The target is a TNT domain-containing protein from Eubacteriales, possibly just one domain of it: MPAGTIIDRYGSQWGKYTSPAGVPYEQRALPYIENPNAYHKYEVLKPIDNVTISEIAPAFEQVGGGIQYELPNNIKKLKELDYIKEIK

The starting binder is a nanobody, numbered sequentially along its chain: QVQLVESGGGLVQAGGSLRLSCAASGFTVSSYSMWWYRQAPGKEREWVAAIDANGGDTWYADSVKGRFTISRDNAKNTVYLQMNSLKPEDTAVYYCNVELRGRGGYPGEYWGQGTQVTVSA

Backbone model:
Amino acid sequence: MPAGTIIDRYGSQWGKYTSPAGVPYEQRALPYIENPNAYHKYEVLKPIDNVTISEIAPAFEQVGGGIQYELPNNIKKLKELDYIKEIK
Amino acid sequence: QVQLVESGGGLVQAGGSLRLSCAASGFTVSSYSMWWYRQAPGKEREWVAAIDANGGDTWYADSVKGRFTISRDNAKNTVYLQMNSLKPEDTAVYYCNVELRGRGGYPGEYWGQGTQVTVSA
């Protein structure tokens, strides 16, 4: 994942699952109601290796089809190592 | 069939200690970050502590730092929260949490039924 990539997630900094910034909520097929206070956006500051890229299957009465990035560590750890920073 | 079962809560006097357990099934606790939230009546849930996968790095909310310790026993597939020097403001239902790929490859956050901790003055 190259530096300058913008990713986001609905979830705490203890998770590792993200998407390209701006993927519509219904394409993420999350098991909970959309909560704006859980939304976080990050900028990649230096290249991240070992990212798994996948397409999200339909679930929870949502269409899915969004792109998912599974990061190699939780968000908190990646921020401490200066791989990402939170923006906005 | 991911399942988390919290236990070890109860009524304790201020200054006392409790150890909470989070027994996990359907996944291996050493492979994922796990964390504790707590929620008092009428309040939003509050993050308390986290432990990362395998490496065992730990994080604590400022309100519990130095009093609480999160740990993991991989042989028992269990995460613990040791709570010392308990205060009435620690009164809450405590939940352990994990995020992992659920059915269909989407991420899901899982937690158990919670365990009640009540700290009397």
């Amino acid at each position: 994942m190259p530096a300058g990539t913008i990713i986001d997630r609905y979830g705490s900094q203890w998770g590792k699952y993200t998407s390209p910034a701006g993927v519509p909520y219904e394409q993420r097929a999350l098991p909970y109601i959309e909560n704006p206070n859980a939304y976080h956006k990050y900028e990649v500051l230096k290249p991240i290796d070992n990212v798994t890229i996948s397409e999200i299957a339909p679930a929870f009465e949502q269409v899915g089809g969004g792109i998912q990035y599974e990061l190699p560590n939780n968000i908190k750890k990646l921020k401490e190592l200066d791989y990402i920073k939170e923006i906005k | 069939q991911v399942q988390l079962v919290e236990s070890g809560g109860g009524l304790v006097q201020a200054g006392g200690s409790l150890r909470l357990s989070c027994a996990a099934s359907g996944f291996t606790v050493s492979s994922y970050s796990m964390w504790w939230y707590r929620q008092a009546p009428g309040k939003e849930r509050e993050w308390v502590a986290a432990i990362d996968a395998n490496g065992g790095d730990t994080w604590y909310a400022d309100s519990v730092k130095g009093r609480f310790t999160i740990s993991r026993d991989n042989a028992k597939n269990t995460v613990y929260l040791q709570m010392n020097s308990l205060k009435p403001e620690d009164t809450a239902v405590y939940y352990c949490n994990v995020e992992l790929r659920g059915r269909g490859g989407y991420p899901g956050e899982y937690w158990g039924q919670g365990t009640q901790v009540t700290v009397s003055a």

The site spans the target's exposed W14, a helix bearing K76, K77 and E80, and strands and loops around R9, Y17 and A57. The binder's CDR1, CDR2 and framework surround W14, CDR2 also meets the helix, and CDR3 lies across Y17. All structures and binding outcomes here come from prediction, not measurement.

What does W35->I + G102->L do in the first round? It ranks better, and both substitutions are kept. In CDR1, isoleucine rests against target W14 as tryptophan did, while the new CDR3 leucine only grazes target F60. Binder E99 loses a hydrogen bond to the backbone of target K16. These contacts leave the gain unexplained.

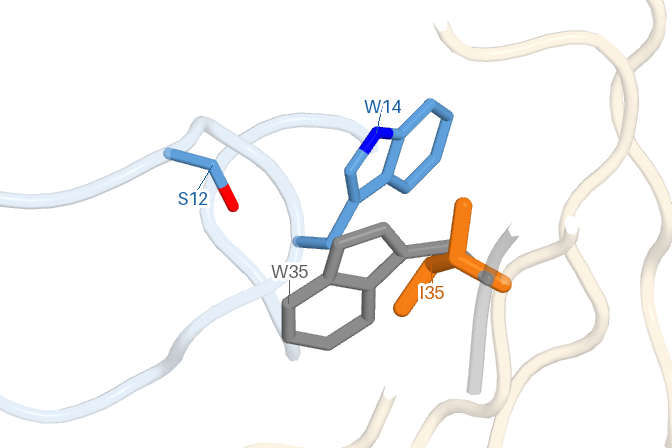
W35->I near target S12 and W14, with the old side chain gray, the new one orange and target residues blue. Only one of the repeated predictions is pictured each time, with dashes for its possible hydrogen bonds; the description keeps to bonds found in a majority of the models.

How does G104->R in CDR3 fare? It is predicted to be harmless but no help, and is not kept. Glycine skims target E55 and A57, and arginine skims only A57, finding no partner for its charge.

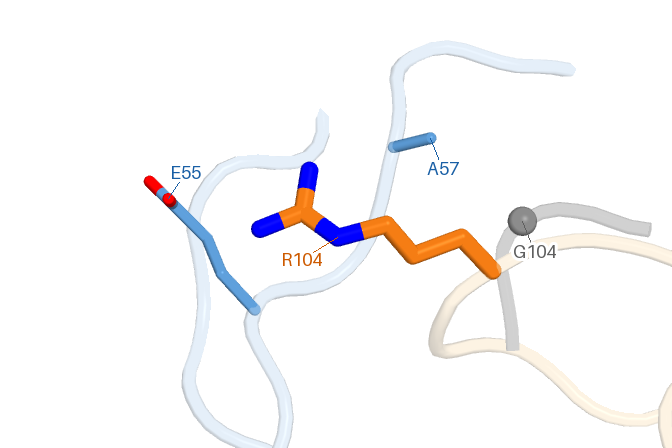
G104->R beside target E55 and A57.

What about P107->I, further along CDR3? The design is more likely to bind, by the model, and becomes the best design so far. Isoleucine retains proline's contacts with target Y17 and L30 and reaches Q68. Binder R101 trades its salt bridge with target E70 for a hydrogen bond to Q68, and the backbone of binder G105 switches from Q68 to target A57. A hydrophobic side chain without proline's backbone constraint may let the loop settle better.

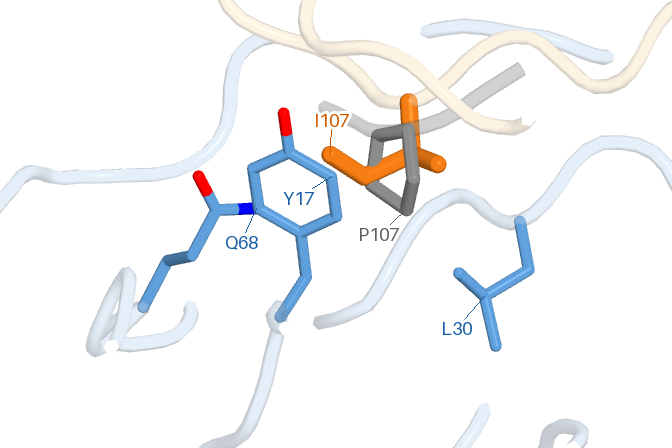
P107->I among target Y17, L30 and Q68.

What happens with R101->P in CDR3? It ranks far worse. Arginine hydrogen-bonds to target S54 and Q68 and, through its backbone, to Y17. Proline still lies against Y17 but has neither a polar tip nor a backbone NH, and the loss of those bonds probably explains the drop.

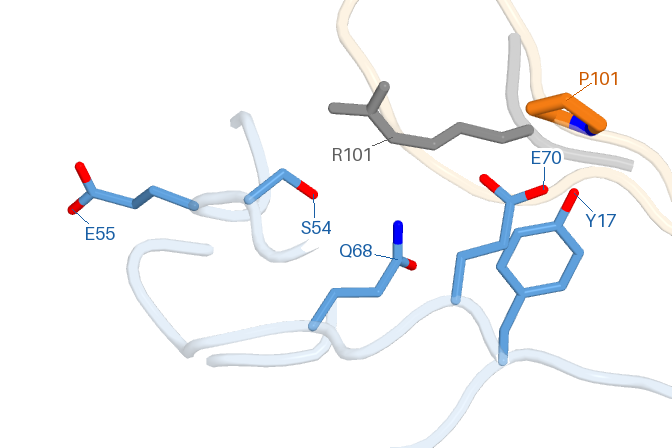
R101->P with target Y17, S54, Q68 and E70.

How does the binder respond to Y32->V + L100->G? The pair is predicted to be very harmful. Both original residues, in CDR1 and CDR3 respectively, only brush target Y17; glycine still does, and valine does not. Binder E99 also slips off Y17, and G105 loses its bond to target A57. One or both of the original side chains may brace CDR3.

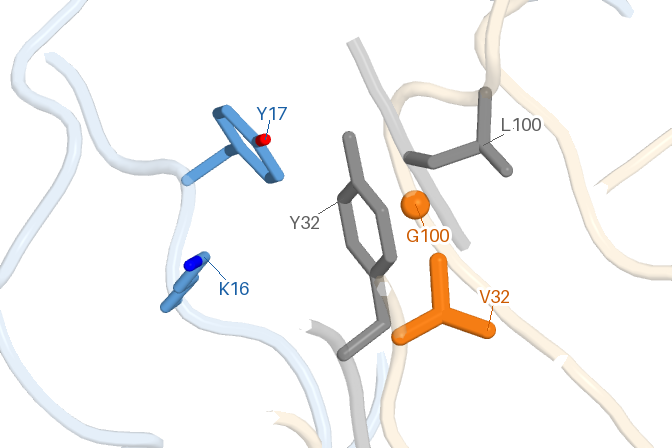
Y32->V + L100->G near target K16 and Y17.

What comes of I35->W + N54->D? This ranks worse. The restored tryptophan meets target W14 as isoleucine does, and CDR2 position 54 has no lasting contact either way. Binder E109 comes away from target Y32. The result fits a preference for isoleucine at 35, but the added negative charge could equally be responsible.

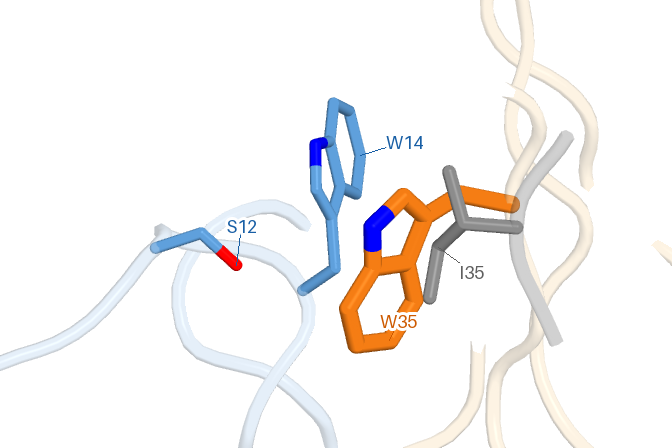
I35->W near target S12 and W14.

What is the effect of E99->V + R101->T in CDR3? The model makes binding much less likely. Valine touches target G15 but gives up glutamate's salt bridge to R9, hydrogen bond to Y32 and contact with Y17. Threonine stays against target Y17 and hydrogen-bonds to it, yet no longer reaches S54 or Q68. Both shorter side chains shed polar contacts, so either could be costly.

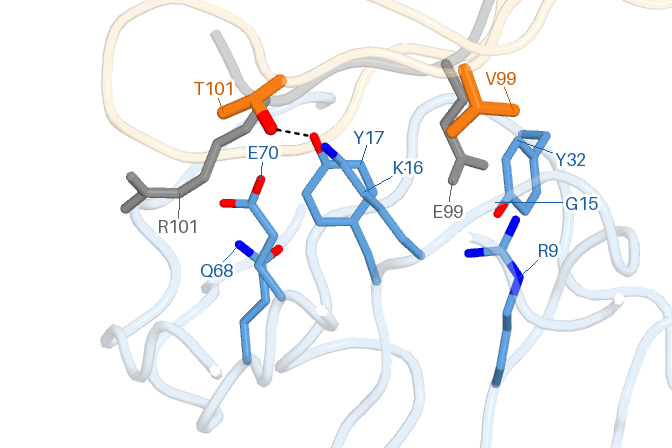
E99->V + R101->T with target R9, G15, Y17, Y32 and Q68.

Where does L100->W leave the design? It ranks below the best design so far. Tryptophan touches target Y17 as lightly as leucine, while the backbone bonds from binder R101 to Y17 and from G105 to target A57 disappear. The bulky ring seems to disturb the loop without adding useful contact.

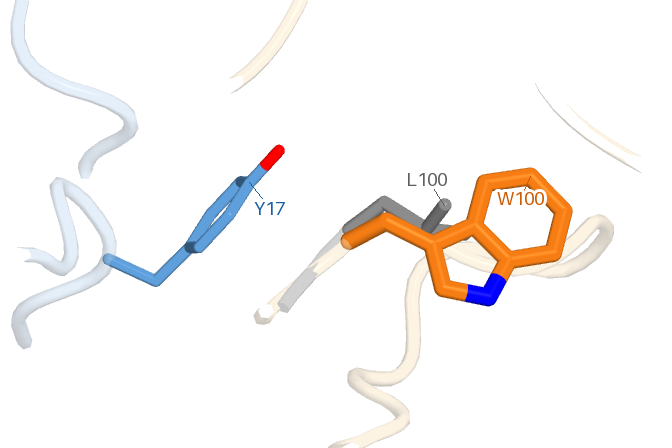
L100->W beside target Y17.

What follows from Y32->P + E99->Q in the binder? The predicted harm is large. Proline loses tyrosine's light touch on target Y17. Glutamine reduces the salt bridge with target R9 to a hydrogen bond and lets go of target Y17 and Y32. Binder R101 regains target E70, but G105 loses A57. The missing charge is a plausible cause, though proline could also distort CDR1.

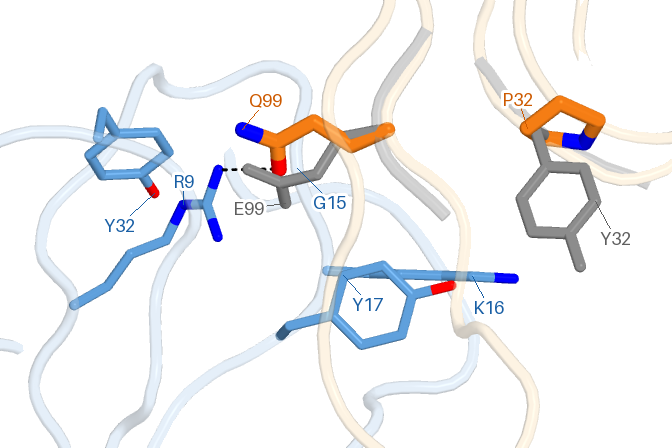
Y32->P + E99->Q with target R9, Y17 and Y32.

Does S31->R in CDR1 change anything? The ranking is about the same, so serine stays. Either side chain only grazes target K16, suggesting a position at the rim of the interface.

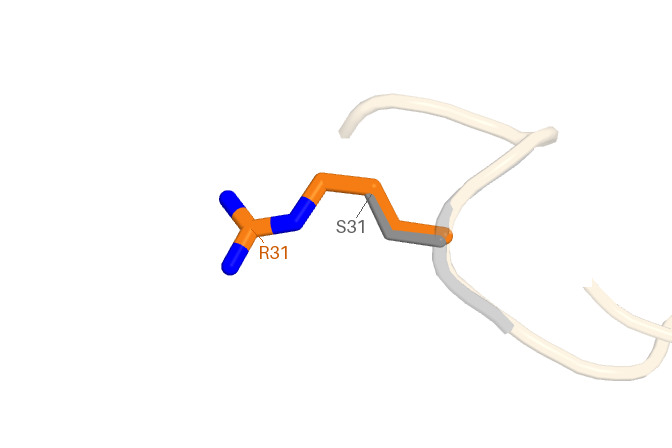
S31->R, with no target residue close enough to draw.

How does L100->Y + E109->M in CDR3 turn out? It is predicted to be harmful. Methionine lies against target Y32 as glutamate did, and tyrosine makes no lasting contact. Binder R101 and G105 lose the same backbone bonds as with L100->W, which hints that an aromatic ring fits poorly at 100, though methionine may contribute.

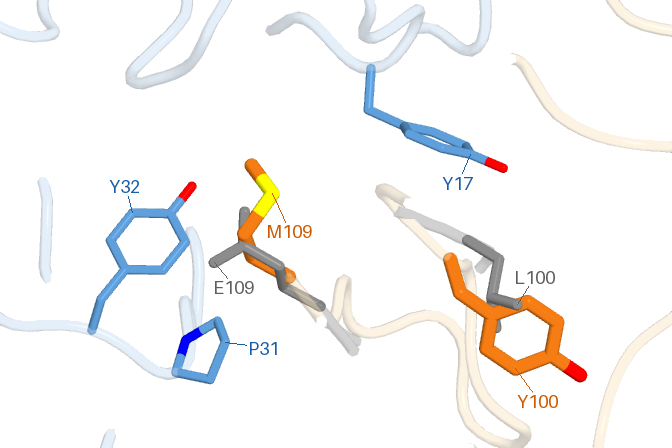
L100->Y + E109->M near target Y17, P31 and Y32.

What does the model make of Y32->M + G105->I in the binder? The pair ranks far worse. Methionine brushes target Y17 as tyrosine did, while isoleucine replaces glycine's backbone hydrogen bond to target A57 with simple packing. The binder shifts: its E99 and I107 leave Y17, and its Y106 moves from target A59 to P31. The loop may need glycine's small size or flexibility, but the change at 32 cannot be excluded.

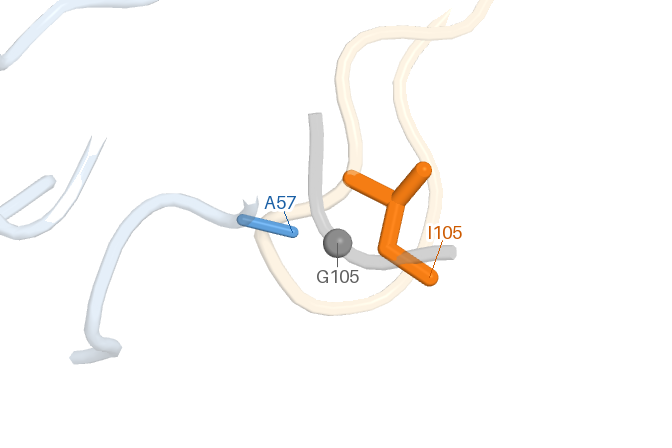
G105->I beside target A57.

And I107->V in CDR3? The design is about as likely to bind, by the model, and isoleucine remains. Valine keeps target Y17 but loses L30 and Q68. Those farther contacts therefore seem dispensable, and an unlikely source of the earlier gain over proline.

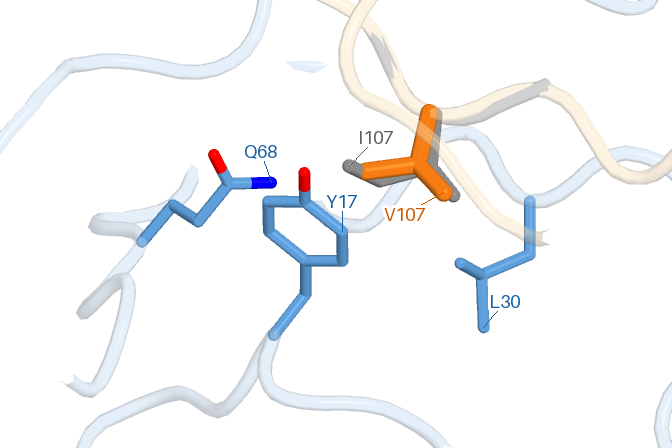
I107->V among target Y17, L30 and Q68.

What results from D57->E in CDR2? It ranks worse. Glutamate keeps the salt bridge to target K77 and leans against that lysine, but its extra length brings it near the negatively charged target E80. Binder D52 also loses its own bridge to K77. The shorter aspartate apparently lets both acids share the lysine without that repulsion.

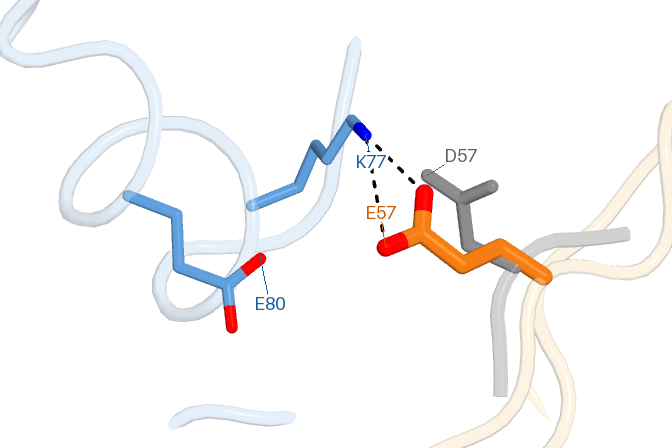
D57->E with target K77 and E80.

How does G104->R + Y106->N in CDR3 compare? It is predicted to be very helpful, and both substitutions are carried forward. Arginine now lies against target A57 and pairs with it backbone to backbone. Asparagine gives up tyrosine's packing against target A59 and F60 for a hydrogen bond to the A57 backbone. Binder G105 switches from A57 to target Q68, and R101 from Q68 to a salt bridge with E70. G104->R alone made no difference on an earlier design, so the gain may need asparagine or the combination.

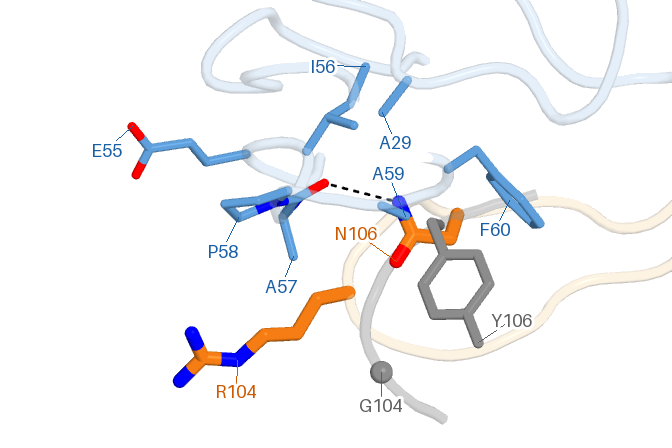
G104->R + Y106->N with target A57, A59 and F60.

What does I107->K do in CDR3? Binding becomes far less likely, by the model. Lysine keeps the contacts with target Y17 and L30 and adds hydrogen bonds to target Y32 and the Y10 backbone, but places a positive charge near target R9. Binder L102 settles against target F60, while R104 loses its backbone bond to A57. Repulsion and a charge in a hydrophobic spot probably outweigh the new contacts.

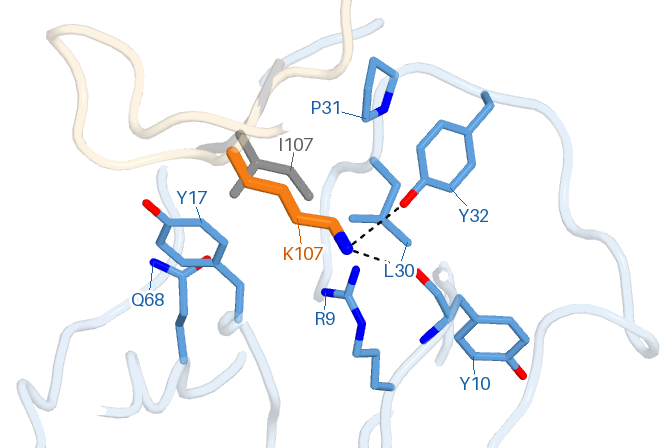
I107->K with target R9, Y10, Y17, L30 and Y32.

The best design overall carries W35->I, G102->L, G104->R, Y106->N and P107->I, and ranks far better than the start, with a confidently predicted interface: QVQLVESGGGLVQAGGSLRLSCAASGFTVSSYSMIWYRQAPGKEREWVAAIDANGGDTWYADSVKGRFTISRDNAKNTVYLQMNSLKPEDTAVYYCNVELRLRRGNIGEYWGQGTQVTVSA

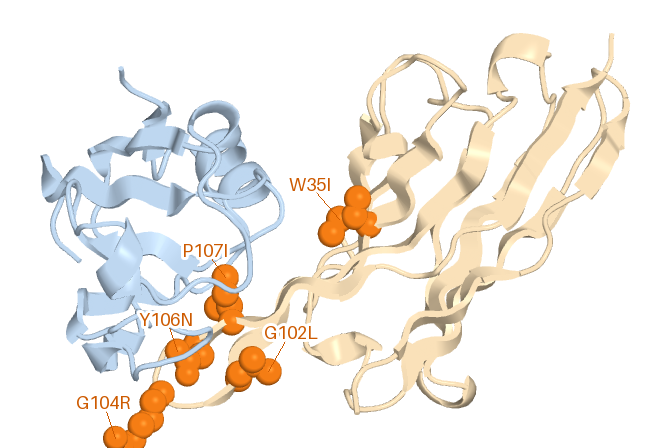
The final complex, with the target pale blue, the binder pale orange and side chains that differ from the start as orange spheres.

The predictions favor a binder that surrounds target W14 with nonpolar side chains, here I35, W47, A50 and W59, although only position 35 is varied. At the target helix, they favor the short acids D52 and D57 sharing K77. In CDR3, they favor E99 facing target R9, R101 lying along Y17 and reaching E70, and isoleucine or valine at 107 against Y17. The loop ranks best with R104 and N106 hydrogen-bonded to the backbone of target A57 and with glycine at 105.

The predictions disfavor proline at binder position 101, lysine at 107 near target R9, and a longer acid at 57 near target E80. Binder L100, and more tentatively binder Y32, are best left alone: they make little direct contact, yet every design that replaces either ranks worse.